Biochemist: The target is PhnB, a putative DNA-binding 3-demethylubiquinone-9 3-methyltransferase domain protein from Actinomycetes.

Target sequence: MRARRRVPPGAAGRHRPAPPPEEARMSVRLNPYLHFESTGREALEFYRSVLGGELQIMTFGDMGAEGPVPPPEGVMHGYLETPDGFVLMASDGEPGREAGAPTGISVSLSGDDPGKLGGWFTALAEGGTIDVPFEKQMWGDLFGQVTDRFGVRWLGNAADPQA

Starting nanobody, numbered sequentially: QVQLQESGGGLVQPGGSLRLSCSASGSGFIILAIGWYRQALGKQRELVANIDFNYFKIYIDSVKGRFTISRDNAKNMVYLQMNSLKPEDTAVYFCNAFAMSAVRLSELYYYWGQGTQVTVSS

A model of the two together, with the target as the first chain:
């Protein structure tokens, strides 16, 4: 389930009435914004299947694009919010322009629940490459590294339950 | 909320040029994409060009090579340079912004300007 809002051509109710003073109490946030050549929807759906949560996708078609450039099904903006409060955003780039190469950035998942983190790590590894197996370190933590099937790098770290 | 104000429309001969401008203002929102749609008499509104916050530019095929979208962040302006204009480009051109609430990141809105007429005829 996706797209909380649609903007049909010529529709009058295209946006909610302006909310009153939302800006008054904003906090700061940090989240990954992932750029894909054309697989943004598939990637976000995959991350939702692993991490859970609510996914919203606005396509170029929702903005009026009819193709082939940009493809109407391409992700202009995608937003996943997980039950744990994680946020991932993503978009597709112009076909043929993206350098989908790794950037030296990994998304880190860490905490004190080895079962949950192990499950996430295993699921993220499906169709991808395990760079470092998720295993106990000399100091007791479990740690692993995976590049998923969309080229996104992940780290997992789980604190020893005996800590 | 986001407020959009267009300018630069007018009458021009075929082969001529116009530059449309859109000023964007507002608070509490992040503009994810801003650009131009047009509506010719008797037709549905269609995308012309869009530029997202990563400067990725989108054009429909009929305007590629003739139209250029750009941003000037210092002036809060988005421009559409329209060259080699054809009678088929005659339409009302609307500035459009796609914005995310800065407070509730899952809330997405479209905003529209009032439109500016472009007429290409001799």
């Amino acid at each position: 389930m996706r797209a909380r809002r649609r903007v049909p051509p010529g529709a009058a109710g295209r946006h909610r009435p302006a909310p009153p003073p939302e800006e008054a109490r904003m906090s700061v946030r940090l989240n990954p914004y992932l750029h894909f050549e054309s697989t943004g929807r598939e990637a976000l759906e995959f991350y939702r299947s692993v991490l859970g949560g609510e996914l919203q996708i606005m396509t170029f078609g929702d903005m009026g694009a009819e193709g082939p450039v940009p493809p109407p099904e391409g992700v202009m903006h995608g937003y996943l919010e997980t039950p744990d409060g994680f946020v991932l955003m993503a978009s597709d780039g112009e076909p043929g322009r993206e350098a989908g190469a790794p950037t030296g950035i990994s998304v880190s998942l860490s905490g004190d629940d080895p079962g949950k983190l192990g499950g996430w790590f295993t699921a993220l590894a499906e169709g991808g490459t395990i760079d470092v197996p998720f295993e106990k370190q000399m100091w007791g933590d479990l740690f692993g590294q995976v590049t998923d099937r969309f080229g996104v790098r992940w780290l997992g770290n789980a604190a020893d339950p005996q800590a | 909320q986001v407020q959009l104000q267009e300018s630069g429309g007018g009458l021009v001969q075929p082969g001529g040029s116009l530059r449309l401008s859109c000023s964007a203002s507002g608070s509490g929102f992040i503009i994810l994409a801003i650009g131009w749609y047009r509506q010719a008499l008797g037709k549905q509104r269609e995308l012309v060009a869009n530029i997202d916050f990563n400067y990725f530019k989108i054009y429909i095929d009929s305007v590629k090579g003739r139209f250029t979208i750009s941003r000037d962040n210092a002036k809060n302006m988005v421009y559409l340079q329209m060259n080699s204009l054809k009678p088929e480009d005659t339409a009302v051109y609307f500035c459009n912004a796609f914005a995310m609430s800065a407070v509730r990141l899952s809330e997405l809105y479209y905003y529209w300007g009032q439109g500016t007429q472009v007429t290409v005829s001799s």

Structural biologist: All structures and binding effects here are a prediction model's best guesses, not measurements.

Biochemist: The first trial is L105G+S106L, in the nanobody's CDR3. What do the old residues touch?

Structural biologist: That is unknown, since the starting design has no reliable pose. The variant ranks about the same, so the parent sequence stays. Leu106 rests against target Glu54, Tyr79 and Glu81, and Gly105 grazes Tyr79, without evident benefit.

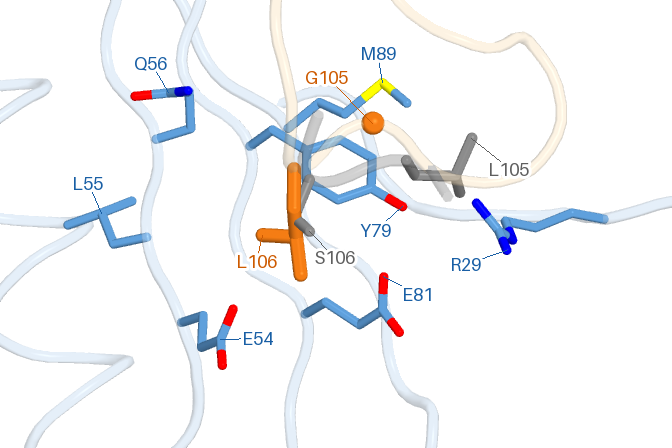
L105G+S106L near target Arg29, Glu54, Tyr79 and Glu81, with old side chains gray, new ones orange and target residues blue. In every panel, a dashed line is a polar contact in that particular model; some don't hold up in repeat predictions, and the text doesn't count them.

Biochemist: What about A102T+Y110G, also in CDR3?

Structural biologist: Their original contacts are likewise unknown. The ranking is essentially unchanged, and the pose remains too uncertain to interpret.

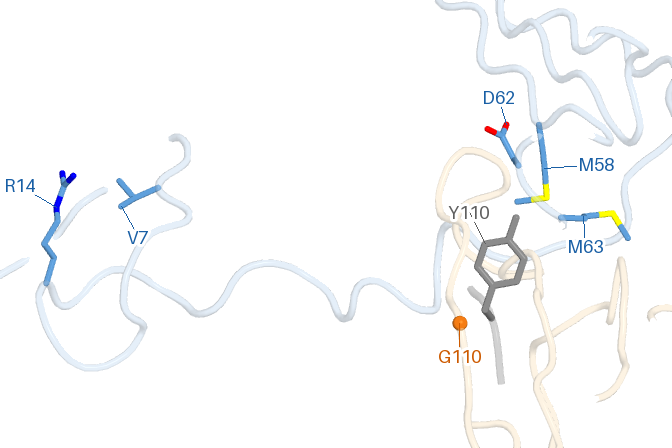
Y110G near target Val7, Arg14, Met58 and Asp62.

Biochemist: And E107S+L108G, in the same loop?

Structural biologist: This removes a charge and a hydrophobic side chain, both without known partners. It ranks worse, with no dependable pose to explain why.

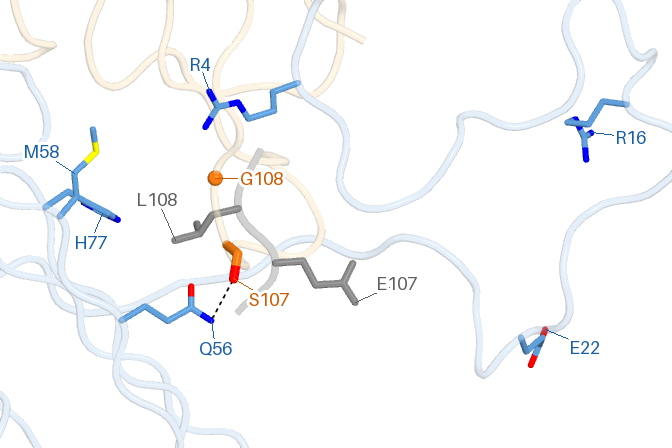
E107S+L108G near target Gln56, Met58 and His77.

Biochemist: How does Y55G+L105P fare?

Structural biologist: These CDR2 and CDR3 positions have no established contacts either. The pair is predicted to stabilize the complex and becomes the parent sequence. Pro105 lies against target Arg29 and Tyr79, while Gly55 makes no lasting contact. Proline may stiffen the loop and offer its ring to the tyrosine, though either substitution could be responsible.

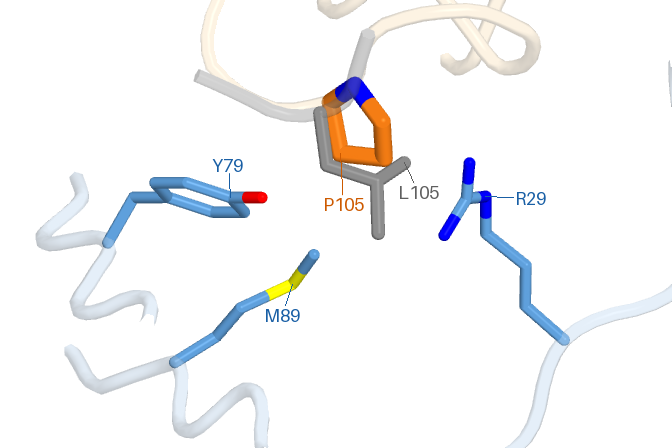
L105P with target Arg29, Tyr79 and Met89.

Biochemist: What does Y110A do alone?

Structural biologist: Tyr110 in CDR3 leans on target Pro8. Trimming it ranks better and is carried forward. Ala110 has no steady partner, but the nanobody shifts: its Leu108 settles on target Met58, and its Asn54 gains a backbone hydrogen bond to target Arg97. The bulky ring may have obstructed that seating.

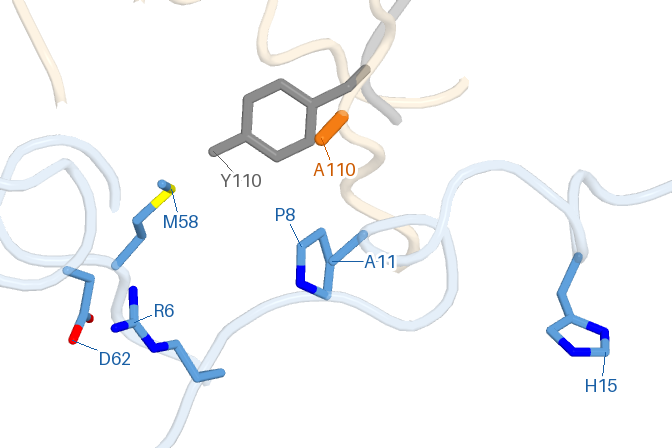
Y110A near target Arg6, Pro8 and Met58.

Biochemist: Next is F56W+P105D.

Structural biologist: Phe56 in CDR2 contacts target Phe60, Pro70, Gly93, Glu94 and Pro95; Pro105 contacts Arg29, Tyr79 and Met89. The pair is predicted to destabilize the complex severely, and no reliable pose survives. Aspartate might seem to suit Arg29, but it sacrifices proline's rigidity and nonpolar surface. The larger tryptophan could also contribute.

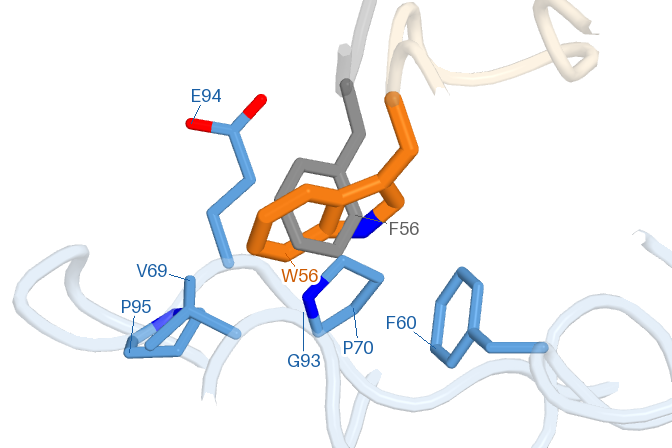
F56W among target Phe60, Pro70, Glu94 and Pro95.

Biochemist: What happens with L32F+F98W?

Structural biologist: Leu32 in CDR1 sits on target His77, and Phe98 in CDR3 on Met58 and Met63. The variant ranks far worse and cannot be placed with confidence. Both side chains grow, so one or both may crowd the interface.

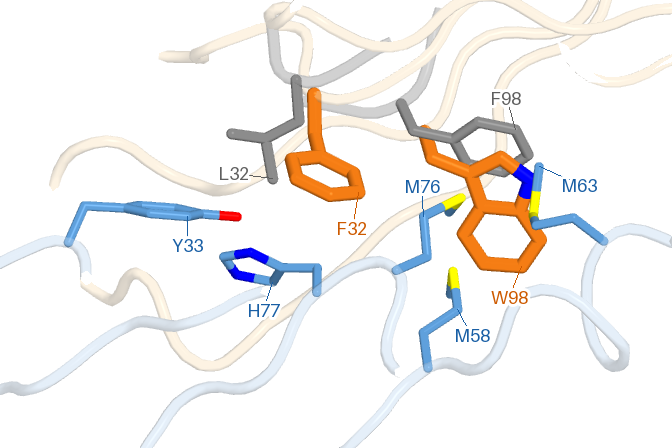
L32F+F98W near target Met58, Met63, Met76 and His77.

Biochemist: And L108N+Y109F?

Structural biologist: Leu108 covers target Met58, while Tyr109 has no steady partner. The predicted complex is much less stable. Asn108 only brushes target Gln56, Phe109 finds no partner, and the shifted pose loses the bond to target Arg97. A polar amide is probably a poor replacement for leucine against methionine, though its effect isn't isolated.

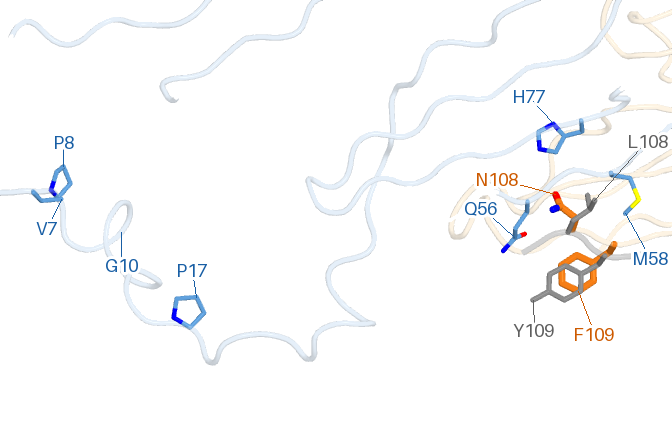
L108N+Y109F near target Pro8, Gln56 and Met58.

Biochemist: How about L108G+Y111W?

Structural biologist: Leu108 again starts on target Met58, and Tyr111 in CDR3 makes no lasting contact. This ranks far worse, leaving the pose uncertain. Every variant lacking Leu108 has now fallen behind, suggesting its hydrophobic contact matters, although each carries another substitution.

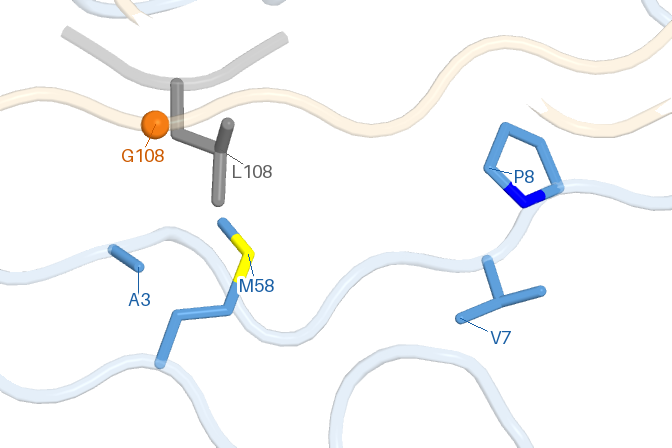
L108G near target Val7, Pro8 and Met58.

Biochemist: What if the pair is F56W+Y111N?

Structural biologist: Phe56 occupies the patch around target Phe60 and Pro70; Tyr111 has no regular partner. The variant ranks worse. Trp56 keeps most of that patch, trading Glu94 for Val69, and Asn111 gains nothing. As the nanobody shifts, its Leu32 and Asp52 reach target Met76, but its Tyr37 and Asn50 lose Met63, and the Arg97 bond goes. The larger ring may push the nanobody off Met63, though Asn111 could share the blame.

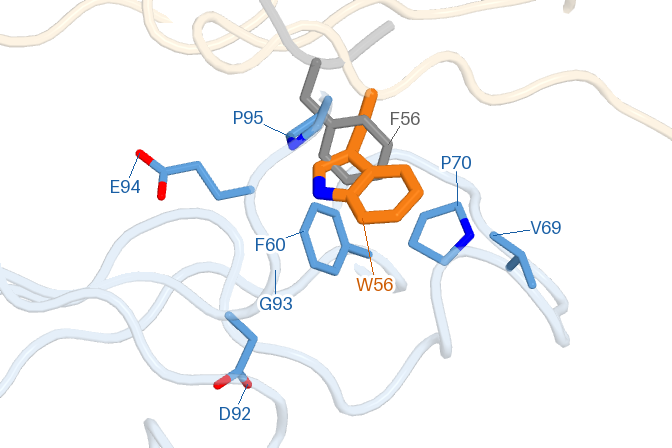
F56W with target Phe60, Val69, Pro70 and Pro95.

Biochemist: What comes of L32F+A110R?

Structural biologist: Leu32 touches target His77, and Ala110 has no stable contact. The prediction is a large destabilization, with no trustworthy pose. Phe32 has now appeared in two poor variants, but restoring bulk at nanobody position 110 is also a plausible cause.

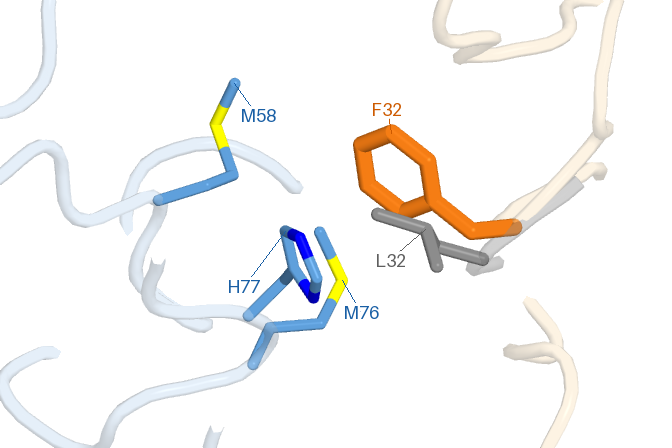
L32F near target Met58, Met76 and His77.

Biochemist: And N54L+Y109F?

Structural biologist: Asn54 in CDR2 makes the backbone hydrogen bond to target Arg97, and Tyr109 has no steady contact. The pair ranks far worse and lacks a credible pose. Leucine could in principle keep a backbone bond, so the contacts don't explain this. Phe109 also appeared in an earlier poor variant.

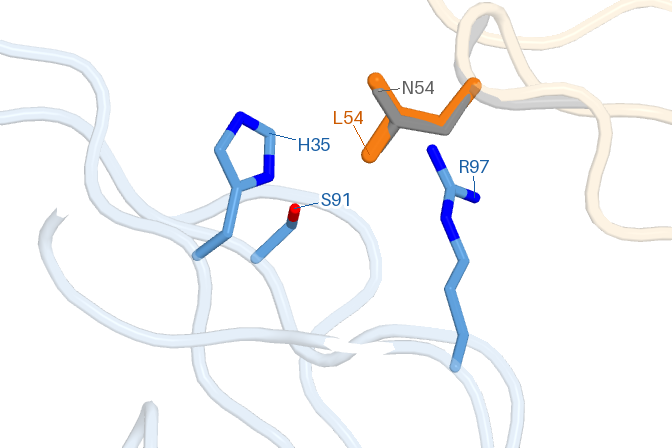
N54L overlaid on the parent sequence's pose, near target His35, Ser91 and Arg97.

Biochemist: How does V103N+Y109L compare?

Structural biologist: Val103 in CDR3 skims target Ser27 and Arg29, while Tyr109 still lacks a partner. Predicted stability is about unchanged, so the parent sequence stays. Asn103 just reaches Arg29, and Leu109 makes no lasting contact. The pose shifts and the Arg97 bond disappears, suggesting that bond is dispensable.

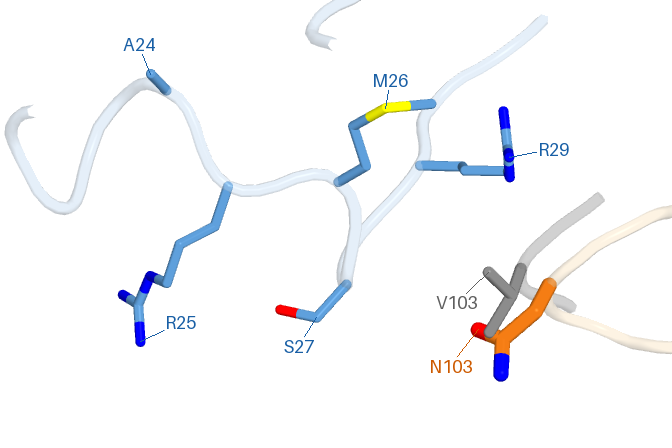
V103N near target Met26, Ser27 and Arg29.

Biochemist: What about F56L+A102V?

Structural biologist: Phe56 spans target Phe60, Pro70 and Gly93 to Pro95, while Ala102 in CDR3 grazes Arg29. This ranks better and becomes the parent sequence. Leu56 keeps Phe60 and Pro70, Val102 lightly touches Met26 and Arg29, and the nanobody shifts, giving up the Arg97 bond. A smaller hydrophobe may seat more easily, consistent with the tryptophan variants, but valine may help too.

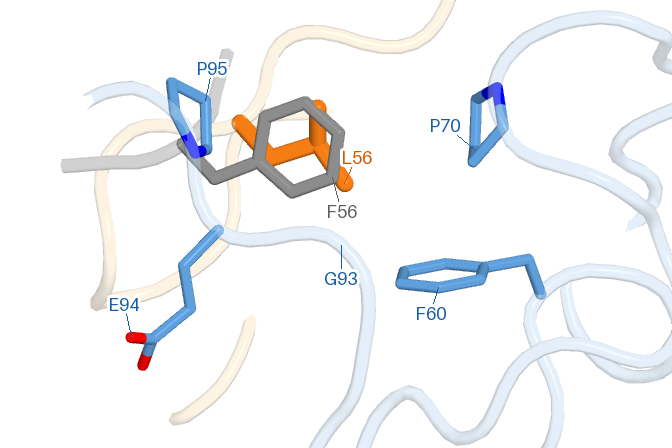
F56L with target Phe60, Pro70 and Glu94.

Biochemist: And D52T+V103R?

Structural biologist: Asp52 in CDR2 just reaches target Phe60, and Val103 now has a backbone hydrogen bond to target Arg29. The pair is predicted to stabilize the complex and is kept. Arg103 preserves that bond, Thr52 brushes Phe60 and Met76, and a shift brings nanobody Phe98 onto Met76. Removing a charge beside nonpolar residues may help, though the two effects can't be separated.

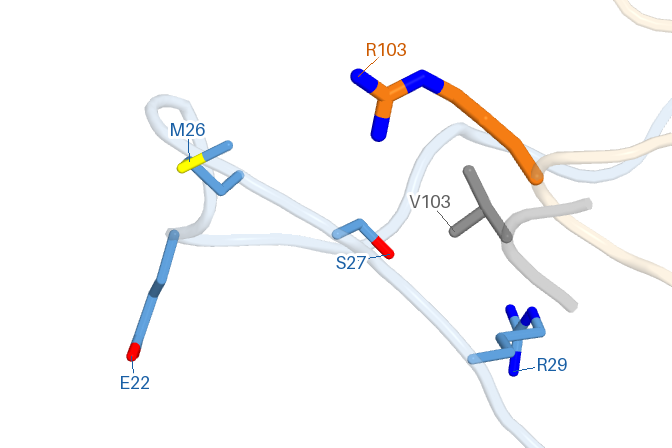
V103R near target Glu22, Met26, Ser27 and Arg29.

Biochemist: Which design is best overall?

Structural biologist: That one, carrying D52T+Y55G+F56L+A102V+V103R+L105P+Y110A. It ranks far better than the start and has a confidently predicted interface.

Final sequence: QVQLQESGGGLVQPGGSLRLSCSASGSGFIILAIGWYRQALGKQRELVANITFNGLKIYIDSVKGRFTISRDNAKNMVYLQMNSLKPEDTAVYFCNAFAMSVRRPSELYAYWGQGTQVTVSS

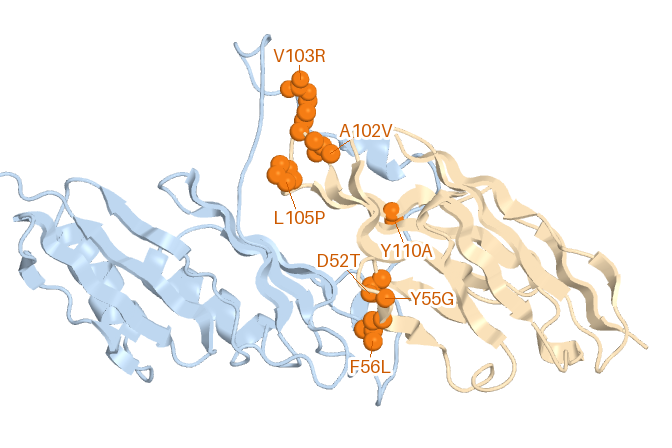
The final complex, with the target pale blue, the nanobody pale orange and side chains that differ from the start as orange spheres.

Biochemist: So what does this target want from a binder?

Structural biologist: The predictions favor hydrophobic cover for its methionines: nanobody Phe98 on Met58, Met63 and Met76, Leu108 on Met58, Ala33 on Met76, and Met100 on Met89. Nanobody Leu56 and Ile58 supply moderately sized hydrophobes for target Phe60 and Pro70, Leu32 meets His77, and Phe53 offers a ring to Tyr33 and His35.

In CDR3, they favor Pro105 against target Arg29 and Tyr79, Ser106 beside Tyr79, a backbone hydrogen bond from position 103 to Arg29, and alanine over tyrosine at 110. The framework contributes too: Tyr37 hydrogen-bonds to the backbone of target Met63, which CDR2's Asn50 also contacts, and Leu47 lies on Gly64 and Ala65.

They argue against larger rings at nanobody positions 32, 56 and 98, aspartate at 105, and glycine or asparagine at 108. Those cautions all come from paired substitutions, so each remains an inference.